# Sequential mutations in a 64-residue minibinder against a bacterial POTRA domain-containing protein

The target was a POTRA domain-containing protein from Bacteria.

Target sequence: MGLLLILWTGGYLHMVDSPLLSRLVGVQLHQFEFVGNLRVEKFRNNFSRQAIHVMTGTVRSNFSDSSNISSIRLKGLAFDDDQKILESQVVYAGVVLSHQELSEWSVSRIREQYKERYGRNEINRNLREGEELPFQVVFFEAGELFSKASAQIISYQRDGRDVYVRIAEN

Starting binder sequence: SEEELEKIVPELAKFTQFVNYDDDDDDDDENILLFEIKLGGKPYLVIYDKKTKKIKDIRPAEDD

In silico complex, binder last:
Amino acid sequence: MGLLLILWTGGYLHMVDSPLLSRLVGVQLHQFEFVGNLRVEKFRNNFSRQAIHVMTGTVRSNFSDSSNISSIRLKGLAFDDDQKILESQVVYAGVVLSHQELSEWSVSRIREQYKERYGRNEINRNLREGEELPFQVVFFEAGELFSKASAQIISYQRDGRDVYVRIAEN
Amino acid sequence: SEEELEKIVPELAKFTQFVNYDDDDDDDDENILLFEIKLGGKPYLVIYDKKTKKIKDIRPAEDD
Repeated sequence: MGLLLILWTGGYLHMVDSPLLSRLVGVQLHQFEFVGNLRVEKFRNNFSRQAIHVMTGTVRSNFSDSSNISSIRLKGLAFDDDQKILESQVVYAGVVLSHQELSEWSVSRIREQYKERYGRNEINRNLREGEELPFQVVFFEAGELFSKASAQIISYQRDGRDVYVRIAEN
Repeated sequence: SEEELEKIVPELAKFTQFVNYDDDDDDDDENILLFEIKLGGKPYLVIYDKKTKKIKDIRPAEDD
């Protein structure tokens, strides 16, 4: 059936990885791990006069130094107690705003900071083996029902090419 | 297929970290992860038990 070919062509060819190349180099294409625990802190944003929730964590790249790893990108999900998604946000790692910035900046300005492809001071660029990178996800609309959160690595750049973390096939 | 998901989901779980922010619920299992996958280009929410390595539930992530 052509469905598997379509999914592979659409997903892998645009992400630099191919099914054949994956078989040749083994099954471990993505060499990241989370270090420590996720933390969530509640802040009052004085500009918008609303509470925001800030999730902070750390990711490590374990790729060898022969690989040029950049632009680690994460999706954060906020859930209620019934495991319903309250909010999702996509961020690049390497951006950690201060309490002053989180408290005093507009929602729009805060959101834009996490779109920096190489993070603040380009720390999400050319990661060395074992290098650790902080990340932050800000939820603006999760509200008082917020009880659970996740952070998920969804893509990165390897040797100048975008790579997406494996998409499950139908 | 369910068999393919049983193989893929544990690998994707390695790239997810989860926290239970609400500390007053005894019914929460500390081994449960919630994360998103894409099936046929559409997002689904996976509820995964990392201790037993079993998928507890998969449901559409979008409610629109």

The structures and the binding outcomes below were all computed from predicted models, and none was measured.

## Round 1: Phe15→Met/Tyr21→Arg/Ile47→Leu

The triple mutant Phe15→Met/Tyr21→Arg/Ile47→Leu was predicted to bind about as tightly as the starting design, which remained the baseline. On helix 1, Met15 kept Phe15's contacts with the target's His30 and Phe32 and added Ile153. Loop residue Tyr21 had lain against the target's Val40, His53 and Phe146; Arg21 gave these up for a side-chain hydrogen bond to the backbone of Phe146. Residue 47 only grazed the target's Gln83 in either form. Met15 probably served because it is also large and apolar.

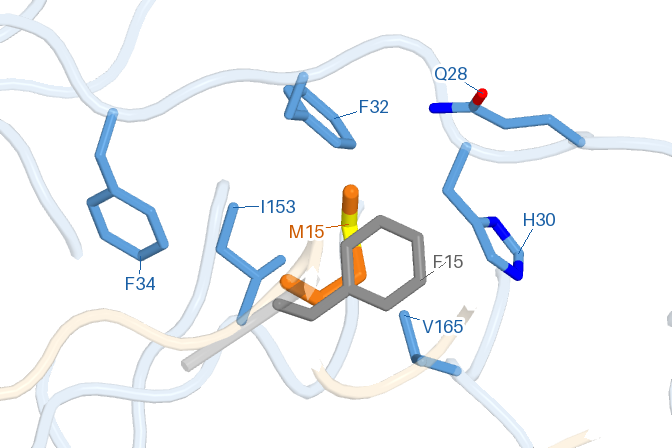
Phe15→Met with the old side chain in gray, the new one in orange and the target's residues, including His30, Phe32 and Ile153, in blue. Each close-up shows one of several predicted models, with close polar atoms joined by dashes; some don't hold up in repeat predictions, and the text doesn't count them.

## Round 2: Val19→Trp/Asp28→Phe/Phe35→Trp

Combining Val19→Trp, Asp28→Phe and Phe35→Trp left predicted binding essentially level with the baseline, which stood. On strand 1, Val19 touched the target's Leu38 and Ala149; Trp19 reached further, to Val40, Phe146, Ser147 and Lys148 as well. Trp35 made a fuller contact with the target's Gln152, while residue 28 had no lasting contact before or after. The binder also shifted in the model, and Tyr21 lost its contacts with the target's Val40 and Phe146. That loss may have offset the new contacts.

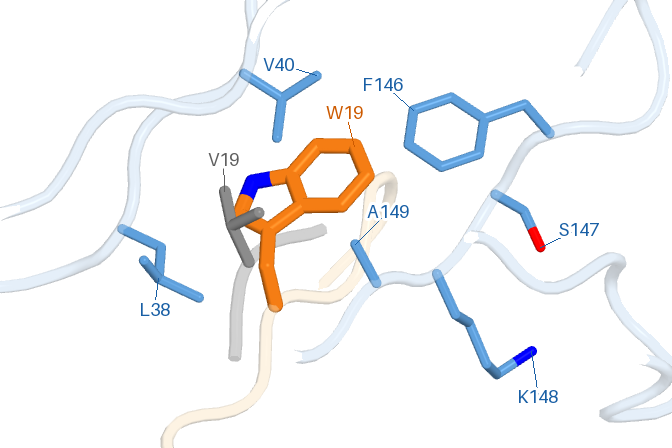
Val19→Trp beside the target's Leu38, Val40, Phe146, Ser147, Lys148 and Ala149.

## Round 3: Asn20→Pro/Glu36→Ile/Ala61→Asp

With Asn20→Pro, Glu36→Ile and Ala61→Asp together, the binder underperformed the baseline in silico and was set aside. In the baseline, Asn20 sat against the target's Lys148, Glu36 on strand 2 formed a salt bridge with the target's Lys75, and Ala61 lightly touched the target's Ile85. The variant could not be placed reliably on the target, so its contacts are unknown. Proline is generally a poor fit within a strand, which may have hurt at position 20, but the three effects cannot be separated.

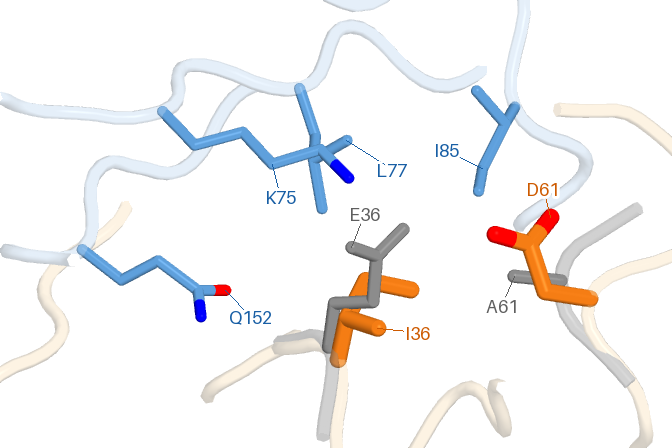
Glu36→Ile and Ala61→Asp near the target's Lys75, Leu77, Ile85 and Gln152.

## Round 4: Leu12→Asp/Gln17→Trp/Glu36→His

Leu12→Asp, Gln17→Trp and Glu36→His were tested as a set, and the set was predicted to bind more weakly than the baseline, which did not change. Gln17, on strand 1, had been well used: it lay against the target's Phe34, Asn37 and Leu38, its side chain hydrogen-bonded to the backbone of Gly36, and its own backbone paired with Ala151. Trp has no amide group to stand in for that of Gln, a possible reason for the decline. No dependable model of the variant emerged, and the mutations at 12 and 36 may have contributed.

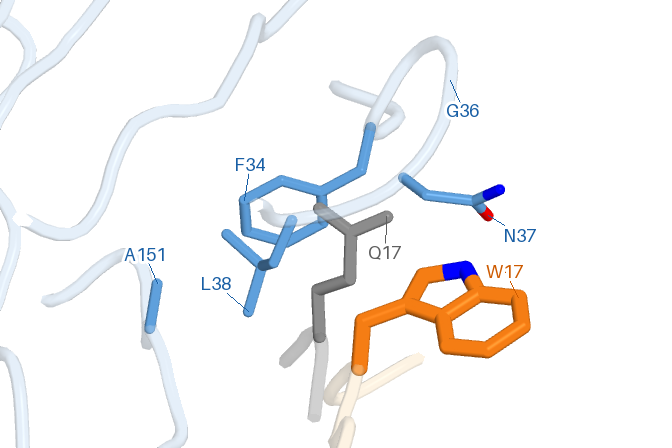
Gln17→Trp, with the variant laid onto the earlier design's pose, near the target's Phe34, Gly36, Asn37, Leu38 and Ala151.

## Round 5: Leu12→Ser/Leu34→His/Ala61→Val

The variant carrying Leu12→Ser, Leu34→His and Ala61→Val fared worse than the baseline by prediction, so none of the three was kept. Leu34, on strand 2, had rested on the target's Phe79 and Gln83, with its backbone hydrogen-bonded to Ser150. Leu12 and Ala61 had made only slight contact, with the target's Val165 and Ile85. The interface was not confidently modelled after the change. Swapping apolar Leu34 for polar His beside an aromatic ring is a plausible cost, though not an isolated one.

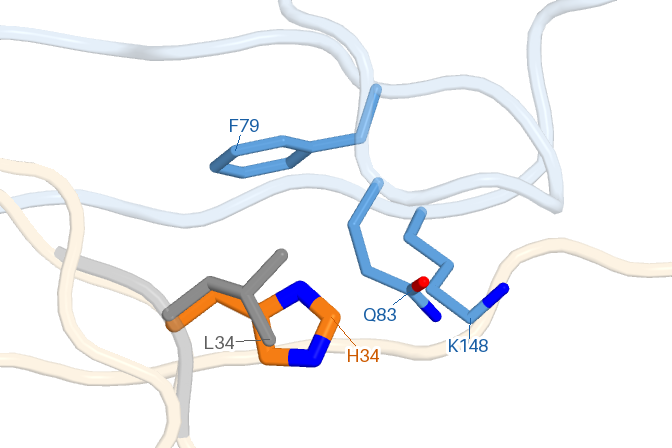
Leu34→His near the target's Phe79, Gln83 and Lys148.

## Round 6: Lys14→Arg/Glu36→Pro/Gly40→Met

Lys14→Arg, Glu36→Pro and Gly40→Met gave a binder predicted to bind more weakly, and the baseline carried on unaltered. Before the change, Glu36 combined its salt bridge to the target's Lys75 with a backbone hydrogen bond to Gln152. Loop residue Gly40 made a backbone hydrogen bond to the target's Asn170, and Lys14 brushed Phe34. The variant's position on the target was too uncertain to read. Proline's poor fit in strands makes position 36 a reasonable suspect, no more than that.

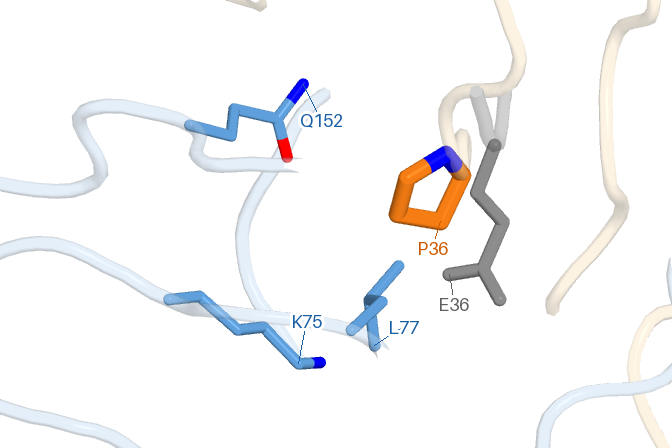
Glu36→Pro near the target's Lys75, Leu77 and Gln152.

## Round 7: Phe18→Tyr/Leu34→Asn/Phe35→Ile

Introducing Phe18→Tyr, Leu34→Asn and Phe35→Ile produced a binder that underperformed in silico; the baseline was retained. Phe18, on strand 1, had covered the target's Phe79, Lys148, Ala149 and Ser150, and Leu34 shared the Phe79 contact. Phe35 had only a marginal contact with the target's Gln152. Again, no trustworthy set of new contacts was available. Asn34 put a polar group where an apolar one had met Phe79, which may have weakened the predicted interface.

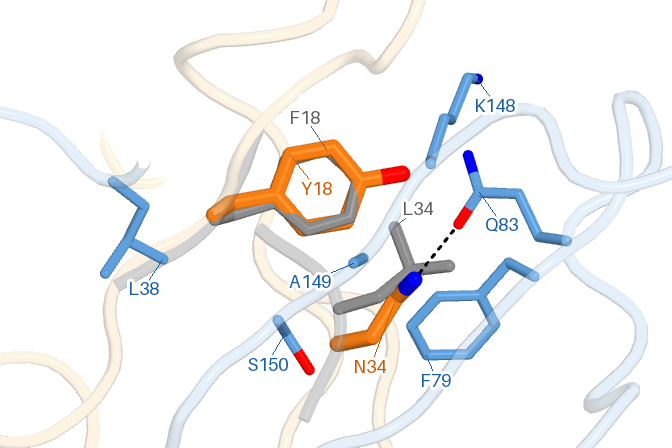
Phe18→Tyr and Leu34→Asn near the target's Leu38, Phe79, Gln83, Lys148, Ala149 and Ser150.

## Round 8: Leu12→Ile/Phe15→Met/Leu45→Phe

The Leu12→Ile/Phe15→Met/Leu45→Phe mutant matched the baseline in predicted binding and did not replace it. Ile12 moved from a faint contact with the target's Val165 to a firmer one with Arg166. Met15 held on to the target's Phe32, lost His30, and gained Ile153 and Val165. On strand 3, Phe45 exchanged the target's Phe79 for Leu77 and Ile85. All three replacements were apolar, like the originals, which fits the small overall effect.

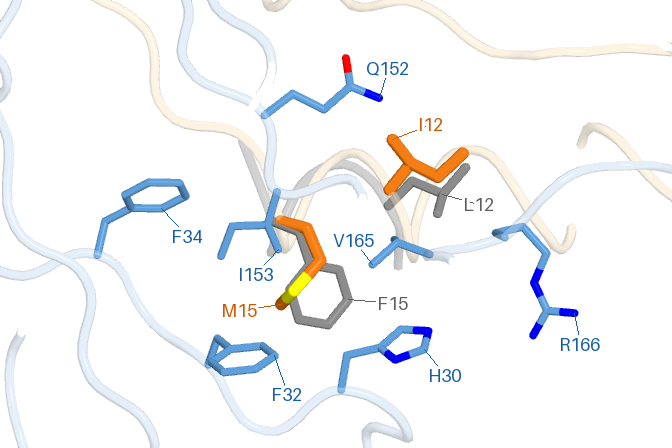
Phe15→Met and Leu12→Ile near the target's His30, Phe32, Ile153, Val165 and Arg166.

## Round 9: Phe15→His/Phe18→Leu/Val19→Ile

Phe15→His, Phe18→Leu and Val19→Ile together brought no clear change in predicted binding, and the baseline stayed in place. His15 had only loose contacts, with the target's Phe32, Phe34, Ala151, Gln152 and Ile153, and no longer paired with Ile153 through the backbone. Leu18 kept the target's Lys148, Ala149 and Ser150 but not Phe79. Ile19 preserved Val19's contacts and added Arg39. Elsewhere, the binder's Asp63 gained a salt bridge with the target's Lys84, which perhaps helped to balance the losses.

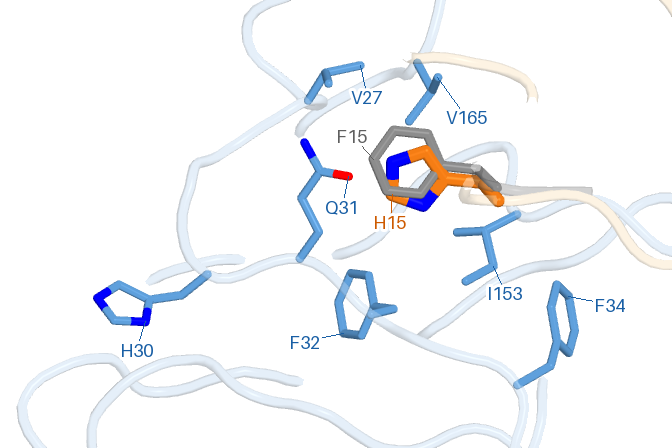
Phe15→His near the target's His30, Phe32, Phe34, Ile153 and Val165.

## Round 10: Lys14→Arg/Val19→Ile/Glu36→Thr

Lys14→Arg, Val19→Ile and Glu36→Thr yielded a binder level with the baseline by prediction, so the baseline was kept. Thr36 lost the salt bridge to the target's Lys75 but retained the backbone hydrogen bond to Gln152. Ile19 reproduced Val19's contacts with the target's Leu38 and Ala149, as expected of a slightly larger apolar side chain. Arg14 merely grazed the target's His30. The Lys75 salt bridge therefore did not appear essential to the prediction.

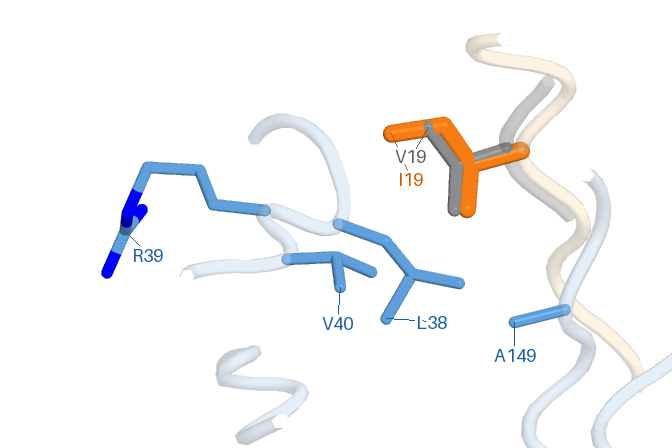
Val19→Ile near the target's Leu38, Arg39, Val40 and Ala149.

## Round 11: Gln17→Met/Phe35→Tyr/Arg59→Glu

When Gln17→Met, Phe35→Tyr and Arg59→Glu were combined, the binder was predicted to bind more weakly than the baseline, which was left as it was. Two side-chain hydrogen bonds to the target's backbone were at stake: Gln17 to Gly36, and Arg59, on strand 4, to Gln83. Met cannot replace the first, and Glu59 reversed the charge at the second. Either could have contributed, but the variant's binding position was not resolved with confidence.

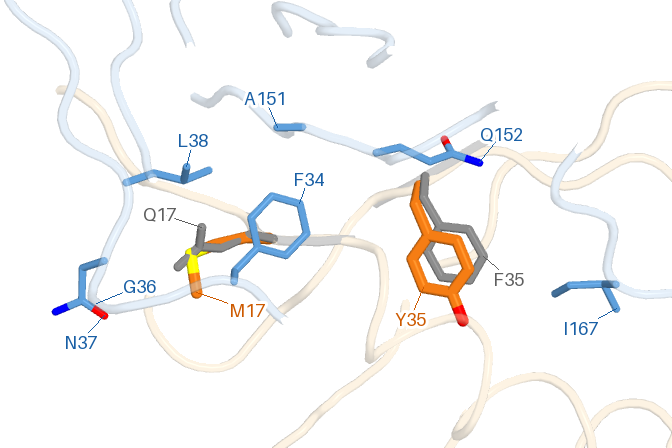
Gln17→Met and Phe35→Tyr near the target's Phe34, Gly36, Asn37, Leu38, Ala151 and Gln152.

## Round 12: Leu34→Asp/Glu36→Ile/Leu45→Lys

Leu34→Asp, Glu36→Ile and Leu45→Lys made a variant that ranked below the baseline in silico and went no further. Leu34 and Leu45 had both touched the target's Phe79, and Glu36 had paired with Lys75. The mutations placed charges at the two apolar positions and removed the charge at the third. Charged groups beside Phe79 are a likely source of the predicted loss, although the model offered no reliable new contacts to confirm it.

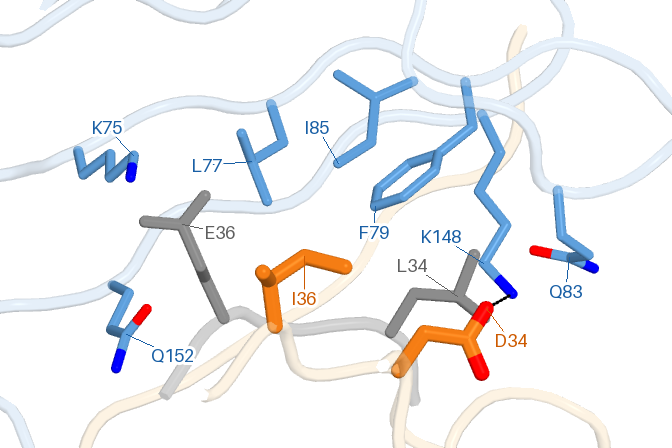
Glu36→Ile and Leu34→Asp near the target's Lys75, Phe79, Gln83, Lys148 and Gln152.

## Round 13: Gln17→Leu/Leu34→Arg/Leu45→Tyr

The combination Gln17→Leu, Leu34→Arg and Leu45→Tyr also underperformed the baseline by prediction, and the baseline was not altered. Leu17 had no polar group with which to keep the side-chain hydrogen bond to the target's Gly36 backbone. Arg34 brought a positive charge to the spot where Leu34 had met the target's Phe79. Each is a credible handicap, but they were not tested apart, and the variant lacked a dependable predicted pose.

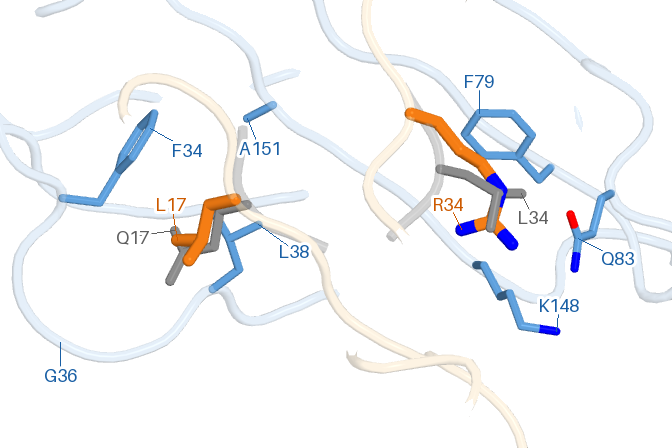
Gln17→Leu and Leu34→Arg near the target's Phe34, Gly36, Leu38, Phe79, Gln83 and Ala151.

## Round 14: Leu12→Gln/Phe15→His/Val19→Ile

Leu12→Gln, Phe15→His and Val19→Ile were introduced together, and the result outperformed the baseline in silico by a large margin. All three were carried forward. Where Leu12 had scarcely met the target's Val165, Gln12 hydrogen-bonded to Gln152 and to the backbone of Ile153 and Arg166. His15 kept the target's His30 and Phe32, added Ile153, and formed a side-chain hydrogen bond to His30's backbone. Ile19 simply maintained Val19's contacts. Nearby, the binder's Glu36 gained a salt bridge with the target's Arg166.

His15 and Ile19 had brought no predicted gain alongside Phe18→Leu, so Gln12's polar contacts are a plausible source of the improvement. The mutation was not tested alone.

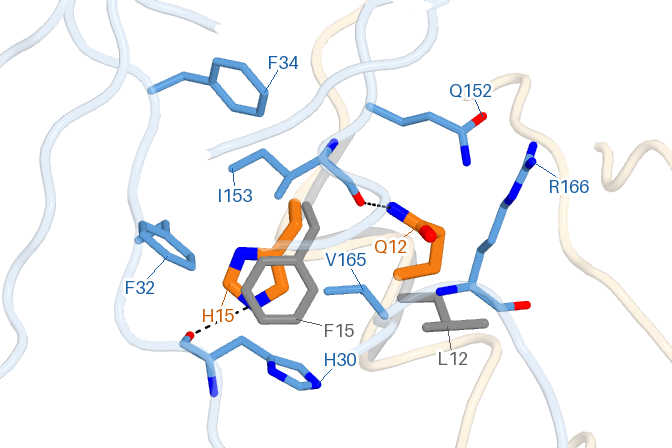
Phe15→His and Leu12→Gln near the target's His30, Phe32, Gln152, Ile153 and Arg166.

## Round 15: Glu4→Lys/Asp23→Gly/Asp64→Gln

Adding Glu4→Lys, Asp23→Gly and Asp64→Gln gave a binder predicted to bind more tightly than the new baseline, and all three mutations were retained. Glu4, near the start of helix 1, had touched the target's Ala168 with its negative charge close to that of Glu169. Lys4 instead contacted Glu169 and Asn170 and hydrogen-bonded to the backbone of both. Replacing like charge with opposite charge probably helped. Residues 23 and 64 had no lasting target contact in either form, so any part they played is unclear.

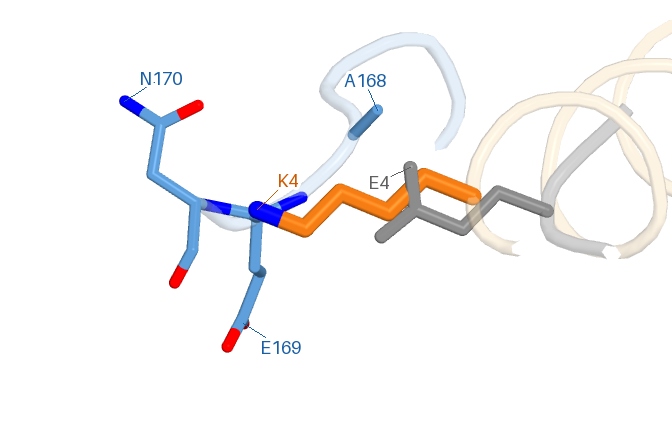
Glu4→Lys near the target's Ala168, Glu169 and Asn170.

## Round 16: Lys14→Arg/Leu45→Phe/Ile47→Val

Lys14→Arg, Leu45→Phe and Ile47→Val made no real difference to predicted binding, and the baseline was unchanged. Arg14 settled against the target's Gln28, which Lys14 had only skimmed. Phe45 kept the target's Ile85 but exchanged Phe79 for Leu77, one apolar neighbor for another. Val47, like Ile47, had little contact with the target's Gln83. The binder's Tyr21 lost its hydrogen bond to the backbone of Phe146, so gains and losses were mixed.

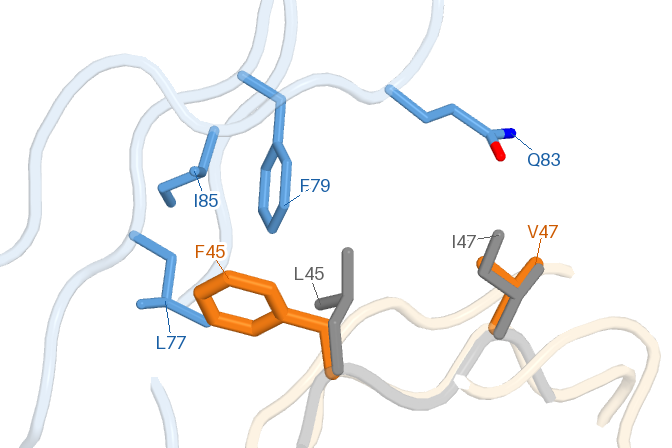
Leu45→Phe and Ile47→Val near the target's Leu77, Phe79, Gln83 and Ile85.

## Round 17: Phe18→Tyr/Ile32→Lys/Ala61→Val

The set Phe18→Tyr, Ile32→Lys and Ala61→Val was predicted to bind about as well as the baseline and was not adopted. Tyr18 retained the target's Lys148 but lost Phe79, Ala149 and Ser150. Lys32 gained a hydrogen bond to the target's Gln83, though its charge lay close to that of Lys148, and Val61 made a firmer contact with Ile85. Lys4 lost its contacts with Glu169 and Asn170, which the contacts at the mutated positions do not explain.

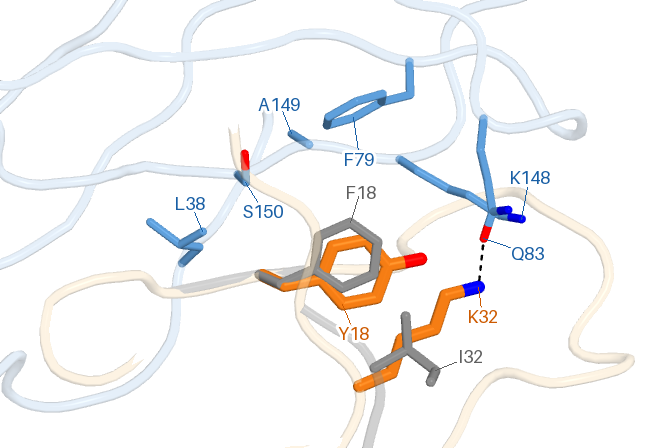
Phe18→Tyr and Ile32→Lys near the target's Leu38, Phe79, Gln83, Lys148, Ala149 and Ser150.

## The best design

The best design overall was the one from round 15, predicted to bind far more tightly than the starting binder. It carries Glu4→Lys, Leu12→Gln, Phe15→His, Val19→Ile, Asp23→Gly and Asp64→Gln.

Final binder sequence: SEEKLEKIVPEQAKHTQFINYDGDDDDDDENILLFEIKLGGKPYLVIYDKKTKKIKDIRPAEDQ

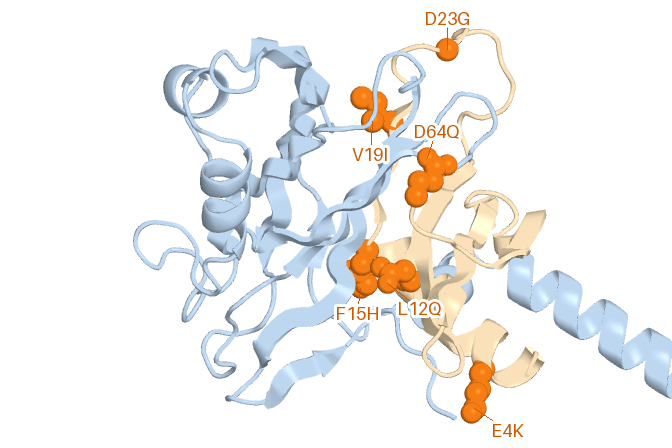
The whole final complex, with the target in pale blue, the binder in pale orange and the side chains that differ from the start as orange spheres.

## What this target wants from a binder

The predictions favor a helix 1 that offers polar side chains to the target's 152–170 region. Gln12 and His15 arrived together with the largest predicted gain, and Lys4 with a further one near Glu169. Position 12 tolerated Ile, while Asp and Ser appeared only in weaker combinations. Position 15 accepted Met without predicted gain or loss.

On strand 1, Gln17 is best kept: Trp, Met and Leu all featured in weaker sets, and none can supply its amide. Position 19 suits an apolar side chain, with Val, Ile and Trp all tolerated. Phe18 makes broad contacts, yet Leu and Tyr each appeared in sets that held level, so it seems helpful rather than indispensable.

Around the target's Phe79, position 34 favors Leu; His, Asn, Asp and Arg all coincided with weaker predicted binding. Position 45 accepted Phe, whereas Lys and Tyr occurred only in weaker sets. At position 36, Glu can pair with the target's Lys75 and Arg166, and Thr was tolerated in the starting background, but Ile, His and Pro are better avoided.

Since every round changed three residues at once, these preferences are inferences from combinations, and the weaker sets do not show which mutation was at fault.